Designing a minibinder for an Ignicoccus cupin

The target is the Cupin 2 conserved barrel domain protein from Ignicoccus.

Target sequence: MVCKPKVVKWDEVEAKEVPREVATKTTIRWVIGPGEAPTFYLRVFEVEPGGEIFEHSHPWEHEIFVLNGKGIVRINGEEYEVGPGTVLYIPPCSKHYYKNTGDEVLRFICIIPKEGAK

Starting binder sequence: SRLLRRLENFPGVSEATRARAVEILRKVVRKYETGEQTVTEDDYRFLERLRREHPDFFALFATLVWKELGLQ

In silico complex, binder last:
Amino acid sequence: MVCKPKVVKWDEVEAKEVPREVATKTTIRWVIGPGEAPTFYLRVFEVEPGGEIFEHSHPWEHEIFVLNGKGIVRINGEEYEVGPGTVLYIPPCSKHYYKNTGDEVLRFICIIPKEGAK
Amino acid sequence: SRLLRRLENFPGVSEATRARAVEILRKVVRKYETGEQTVTEDDYRFLERLRREHPDFFALFATLVWKELGLQ
């Protein structure tokens, strides 16, 4: 059980590039990650203009809150326009794809259960 | 892993294509473990083609990359 609190600015956590094989112009910050919380983790993604996260699927869900920018998210073949304040629930086993269609960074919080980090 | 076995035995995708994807997966893991870049521009063109022609198979490949690198 992790009992240590964490209070940080999201942008003080190091960004890591997401590999070219699965995304373009994309970074991820594990703001609250494995070893820091027991049940779910909070990541912040940034996708630069024209960047994309290629379609994939897995047996756990995403809960997403868009902080900045605009884009599309395709879930099981259906496209949704997203922008600041948009909230998404992406169910387990759903194919999902992201693209920044704007001229500012697409930034979003992405929460996964601990099963997604194994 | 079970996901890797699914990639290796994915229905409707030729054995050669599946084997090439597994080879690229190993190169990607090595790149991020050691810094050695062995993924080629031909590999990236193959992956682009894979995304168009076998999107379900590519989605599984992508999931494995995310998982193997602890980035999911």

All structures and effects on binding described here are computer predictions, not laboratory measurements.

What does T63R, in the binder's fourth helix, do to the starting design? Predicted affinity is higher. The threonine hydrogen-bonds to the backbone of target S57, whereas the arginine lies against target H58 and P59. The longer side chain may cover enough surface to repay the lost bond. This mutant becomes the best design so far.

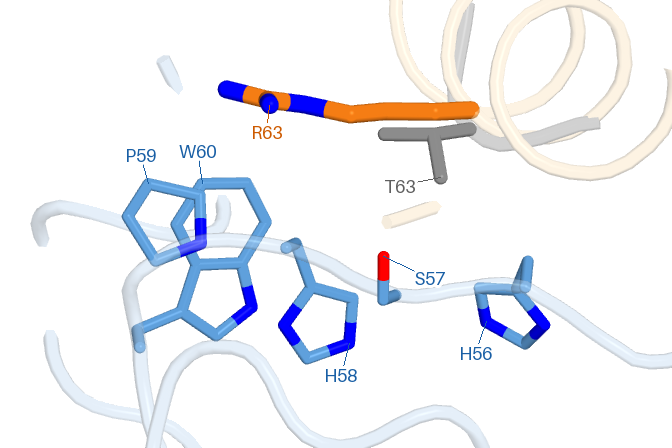
T63R near target H56, S57, H58, P59 and W60, with the old side chain in gray, the new one in orange and target residues in blue. Each close-up shows one of several predicted models, with close polar atoms joined by dashes; the text goes by what most predictions agree on, which may be fewer bonds.

How does V39S, in a binder loop, compare with that design? It raises predicted affinity and is kept. Valine only grazes target E21, but serine offers a hydroxyl that hydrogen-bonds to it, a suitable pairing for a carboxylate. Other contacts shift too: binder Y44 loses its own bond to target E21, while binder F61 settles against that residue and binder V28 against target P19. The benefit may therefore come from the rearrangement as a whole.

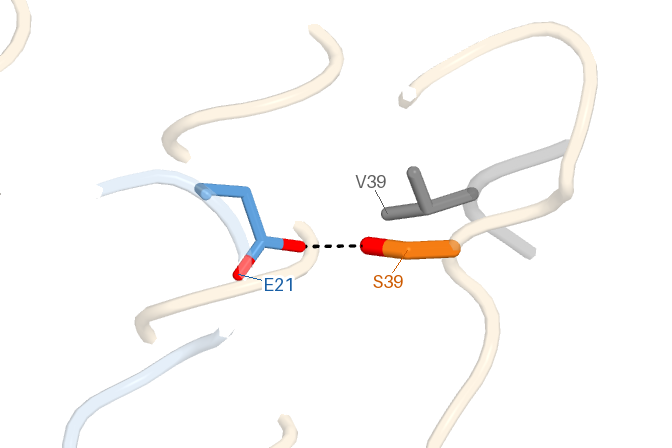
V39S beside target E21.

What happens when F58Y and A59L are made together in the fourth helix? Affinity is predicted to be higher, and both changes carry forward. Tyrosine keeps the phenylalanine's contact with target F54 and adds a hydrogen bond to the backbone of target E21. Leucine rests on target E55, H56 and K95, a patch that alanine hardly reaches. Either gain could help, and this mutant cannot separate them.

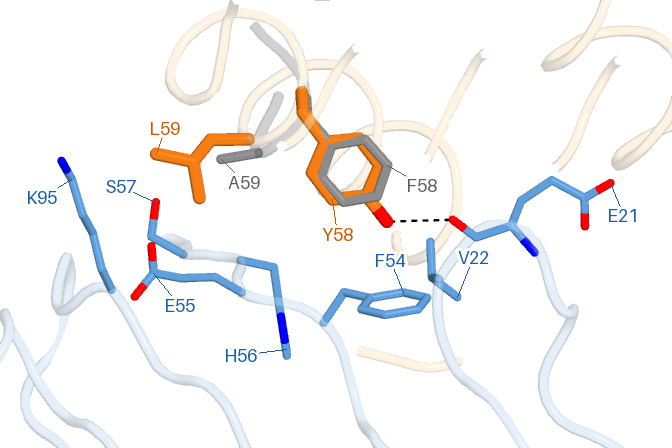
F58Y and A59L with target E21, V22, F54, E55, H56, S57 and K95.

What is the effect of K31R in the second helix? Predicted affinity is about the same, so the lysine stays. In the best design so far, that lysine has no stable contact with the target, while arginine forms a salt bridge with target E21. The contacts do not explain why the new bridge brings no gain.

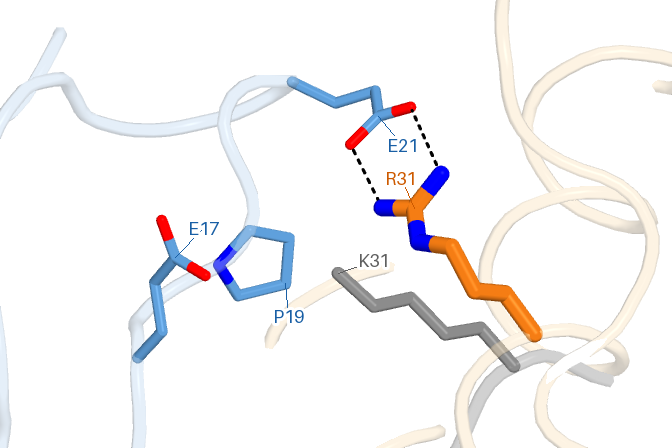
K31R near target E17, P19 and E21.

How does a mutant combining I24H, V28T, Y44D and W66N fare? Its predicted affinity is far lower, and it is set aside. No reliable bound arrangement emerges, so only the old contacts can be described. On the binder, I24 brushes target E21, V28 lies against target P19 and E21, and Y44 against target R20 and E21. Binder W66 spans target V18, V22, F45, I53 and H56. Losing so much nonpolar surface, and putting an acid near target E21, are plausible causes, though no single change can be blamed.

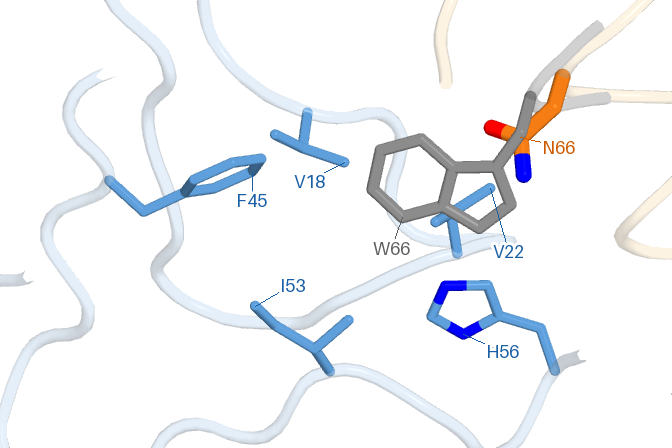
W66N with target V18, V22, F45, I53 and H56.

What about L47F, D56A, K67N and Q72F together? Predicted affinity falls far below that of the best design so far. Binder position 47 touches target E21 either way, but A56 cannot keep the aspartate's salt bridge to target K95. Binder position 67 moves from a faint contact with target K118 onto target W60. At the binder's tip, Q72 lies against target W60 and G116 and hydrogen-bonds to the G116 backbone; F72 instead meets target V18, P19, I28 and F45. The lost polar links may outweigh both this packing and new salt bridges elsewhere.

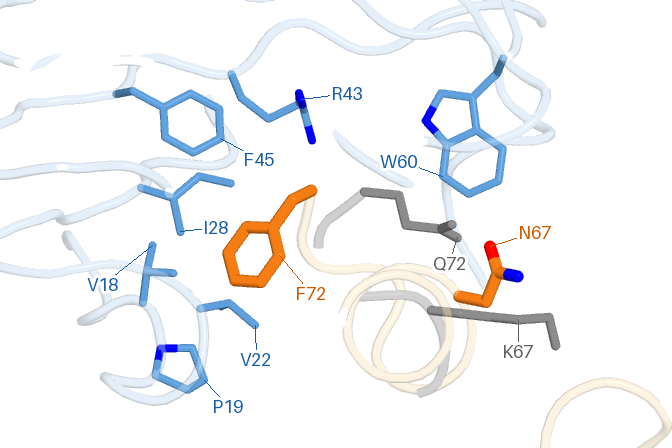
Q72F and K67N with target V18, P19, V22, I28, R43, F45 and W60.

Where do V65T and K67I, both in the fourth helix, leave the binder? They leave it with lower predicted affinity and are dropped. Threonine still touches target V22, but brings a polar hydroxyl to a nonpolar partner. Isoleucine rests on target W60, where the lysine only brushes target K118. The salt bridge from binder D56 to target K95 also disappears, so there are several possible causes.

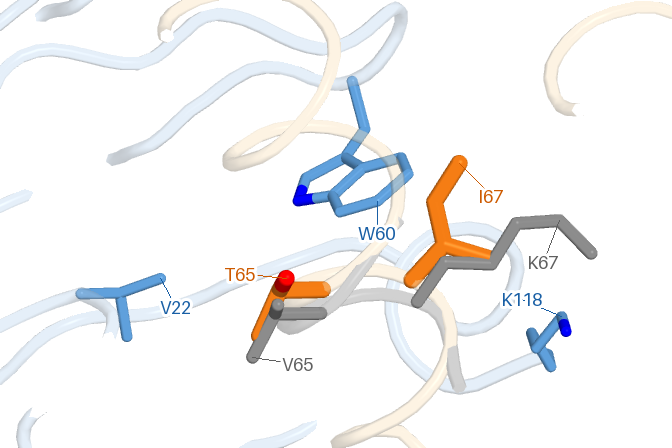
V65T and K67I near target V22, W60 and K118.

What follows from E41M, in the third helix? The result is lower predicted affinity. Glutamate forms a salt bridge with target R20, which the uncharged methionine scarcely touches. Losing that charge pair probably contributes, although binder Q72 also loses its backbone hydrogen bond to target R43. The glutamate is retained.

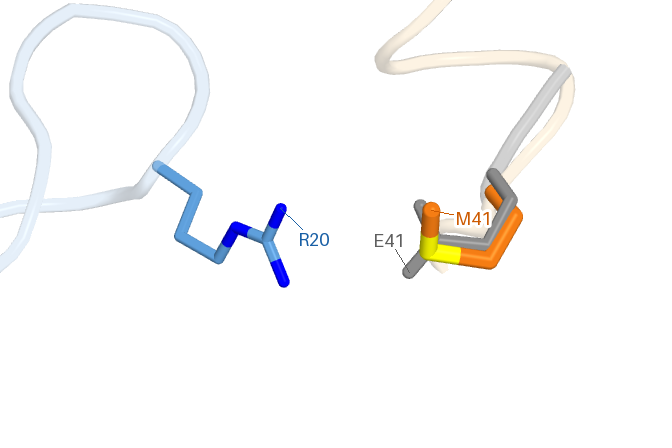
E41M beside target R20.

How does the combination of E41D, D56T, Y58F and L59T turn out? Affinity is predicted to be far lower. Aspartate keeps the charge at binder position 41 but loses the bridge to target R20, perhaps because it is too short. Binder T56 makes a hydrogen bond to target K95 in place of a salt bridge. Binder F58 stays on target F54 but gives up the bond to the target's E21 backbone, and binder T59 keeps only target H56 of leucine's partners. Several modest losses may add up, and none of these changes is kept.

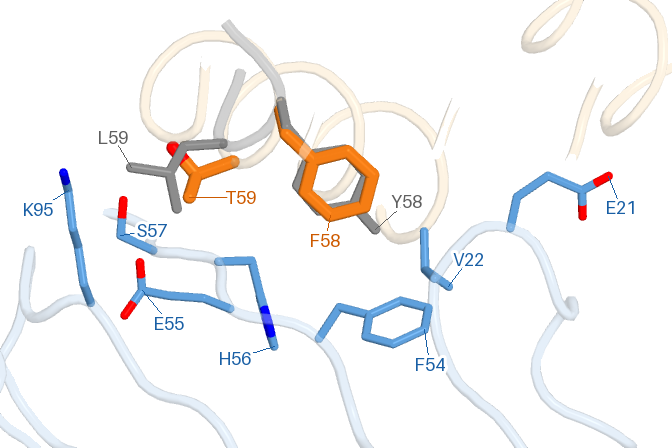
L59T and Y58F with target E21, V22, F54, E55, H56, S57 and K95.

What do Y44H and A62G do as a pair? Predicted affinity is far lower with them. Histidine lies against target R20 and E21, just as tyrosine does. Alanine lightly touches target V22, E55 and H56, and glycine keeps only the first. These small differences do not account for so large a drop. Glycine may destabilize the fourth helix, or the smaller ring may fit less well, but neither change is tested alone.

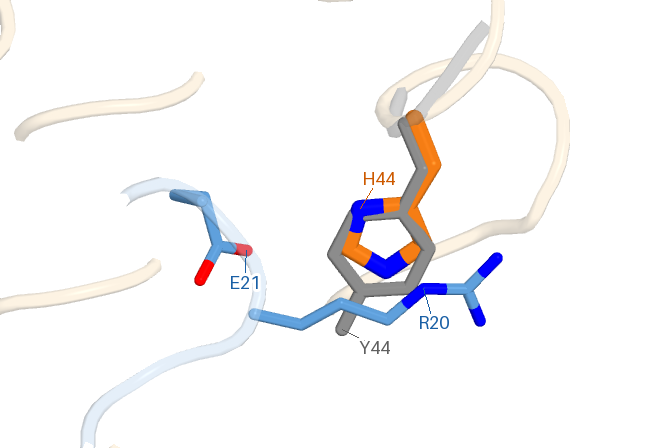
Y44H beside target R20 and E21.

How does E41H fare when paired with R63S? Predicted affinity is essentially unchanged, and the best design so far stands. Histidine loses the salt bridge to target R20, and binder D56 loses its bridge to target K95. Serine hydrogen-bonds to the backbone of target S57, replacing an arginine that by now only skims target S57, H58 and P59. That bond, or a new contact between binder Y32 and target K16, may offset the losses.

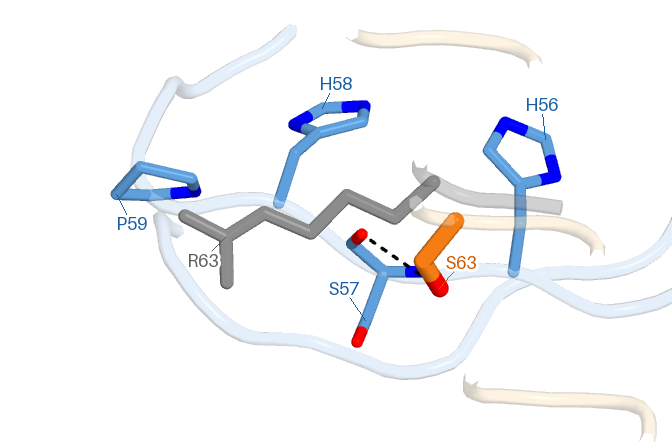
R63S near target H56, S57, H58 and P59.

What happens with R51Y, in the third helix? This one change makes predicted affinity far lower. Arginine lies against target F54, while tyrosine leaves it and only grazes target E55, R74 and Y97. An arginine's flat, charged end pairs well with an aromatic ring, and the stiffer tyrosine seems unable to take its place. Arginine stays.

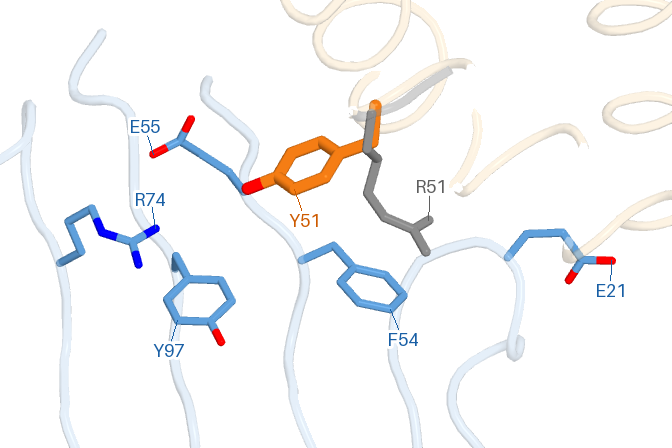
R51Y with target E21, F54, E55, R74 and Y97.

What does E41N do on its own? It lowers predicted affinity and is not kept. Asparagine is polar but shorter than glutamate and uncharged, and it makes no lasting contact with the target. Polarity alone appears to be no substitute for the salt bridge to target R20.

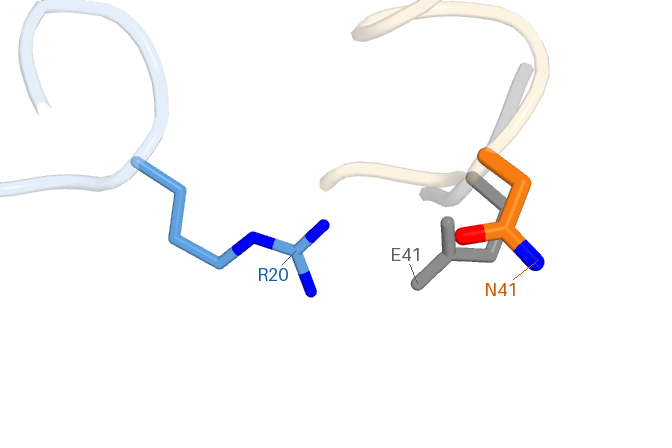
E41N beside target R20.

How does the binder respond to Y58I? Predicted affinity is lower, so tyrosine remains. Isoleucine loses both the contact with target F54 and the hydrogen bond to the backbone of target E21. Binder R51 picks up a bond to that backbone, apparently without making up the difference. The position seems to suit an aromatic ring carrying a hydrogen-bond donor.

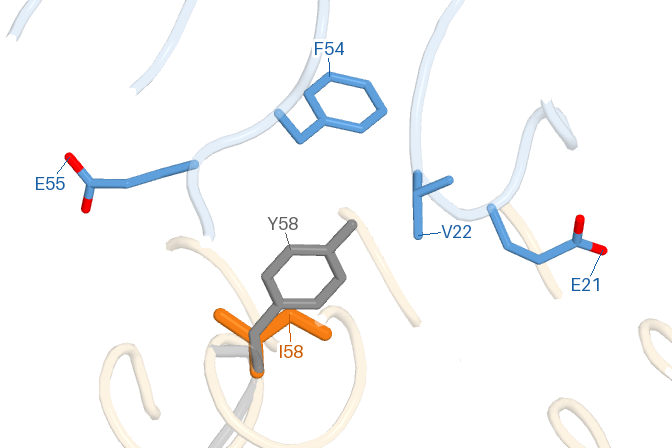
Y58I near target E21, V22, F54 and E55.

What comes of making A19R, V28A, K31R and Y32K together in the second helix? Predicted affinity is higher, and this mutant becomes the best design so far. Binder position 19 has no stable target contact before or after. Binder A28 loses valine's contact with target P19 and only brushes target E21, while binder K32 gives up tyrosine's contact with target P19 and its bond to the target's E17 backbone. Binder R31 forms a salt bridge to target E21, and binder S39 loses its bond there. Binder V65 now also touches target E21, and binder Q72 bonds to the backbone of target K118. Since K31R alone was neutral, the gain presumably depends on the other changes, with or without it.

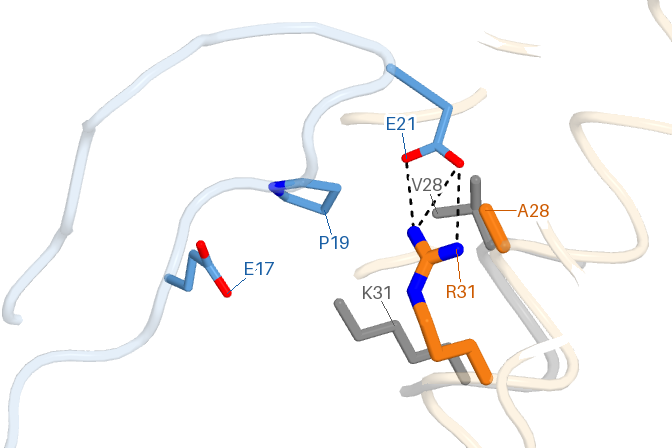
V28A and K31R near target E17, P19 and E21.

How does E41F perform in this new background? The mutant has lower predicted affinity and is discarded. Phenylalanine loses the salt bridge to target R20 and finds no stable contact of its own. Binder L71 gains a contact with target V18, which seems too little to compensate.

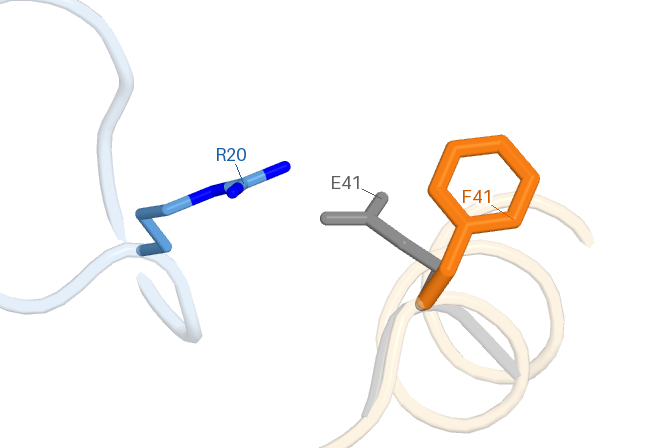
E41F beside target R20.

What if R31K restores the original lysine? Affinity is predicted to be lower, so arginine stays. The salt bridge to target E21 vanishes, although binder S39 regains its hydrogen bond there. The same swap made little difference earlier, which suggests that arginine's value depends on the accompanying changes in the second helix.

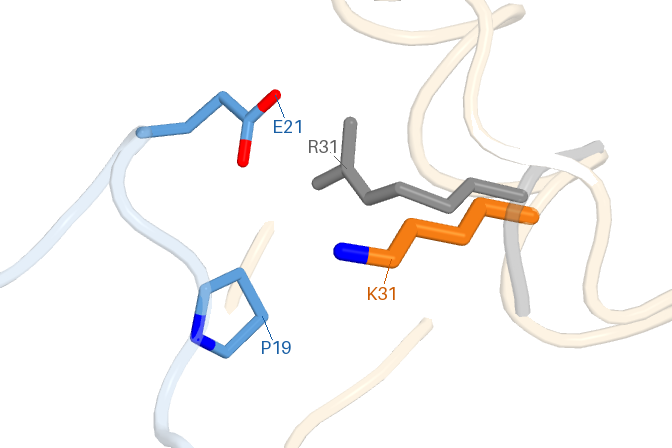
R31K near target P19 and E21.

The best design overall carries A19R, V28A, K31R, Y32K, V39S, F58Y, A59L and T63R. Its predicted affinity is far higher than the starting design's, and its interface is modelled with confidence.

Final binder sequence: SRLLRRLENFPGVSEATRRRAVEILRKAVRRKETGEQTSTEDDYRFLERLRREHPDFYLLFARLVWKELGLQ

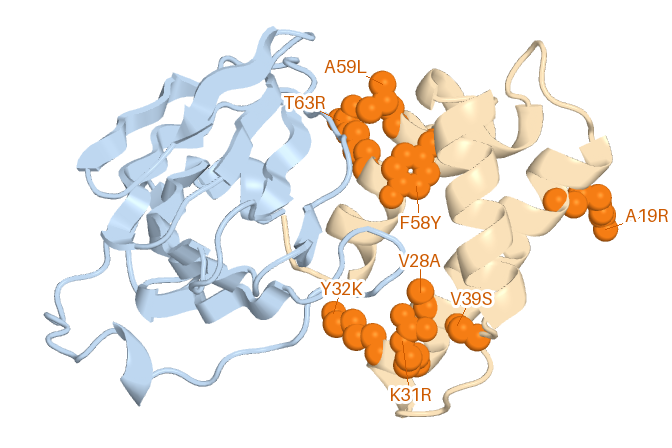
The final complex, with the target in pale blue, the binder in pale orange and side chains that differ from the start as orange spheres.

The predictions favor a binder that surrounds the target loop from V18 to V22. Target E21 is central, taking a salt bridge from binder R31, a backbone hydrogen bond from binder Y58, and packing from binder Y44, L47, F61 and V65. Target R20 is best served by glutamate at binder position 41, and target F54 by arginine at 51 and tyrosine at 58. Single changes support the choices at 31, 41, 51 and 58.

With less direct evidence, the predictions also favor tryptophan at binder position 66 over the largely nonpolar patch around target V18, V22, F45 and I53, leucine at 59 against target E55, H56 and K95, and aspartate at 56 opposite target K95. Binder L69 and L71 cover target P19, and binder Q72 hydrogen-bonds to target R43, G116 and K118.

They disfavor tyrosine at binder position 51, isoleucine at 58, lysine at 31 in the final background, and neutral residues at 41, although histidine there is tolerated alongside R63S. Combinations that shrink the packing side chains or make them polar generally fare poorly, with the second helix more forgiving than the third and fourth.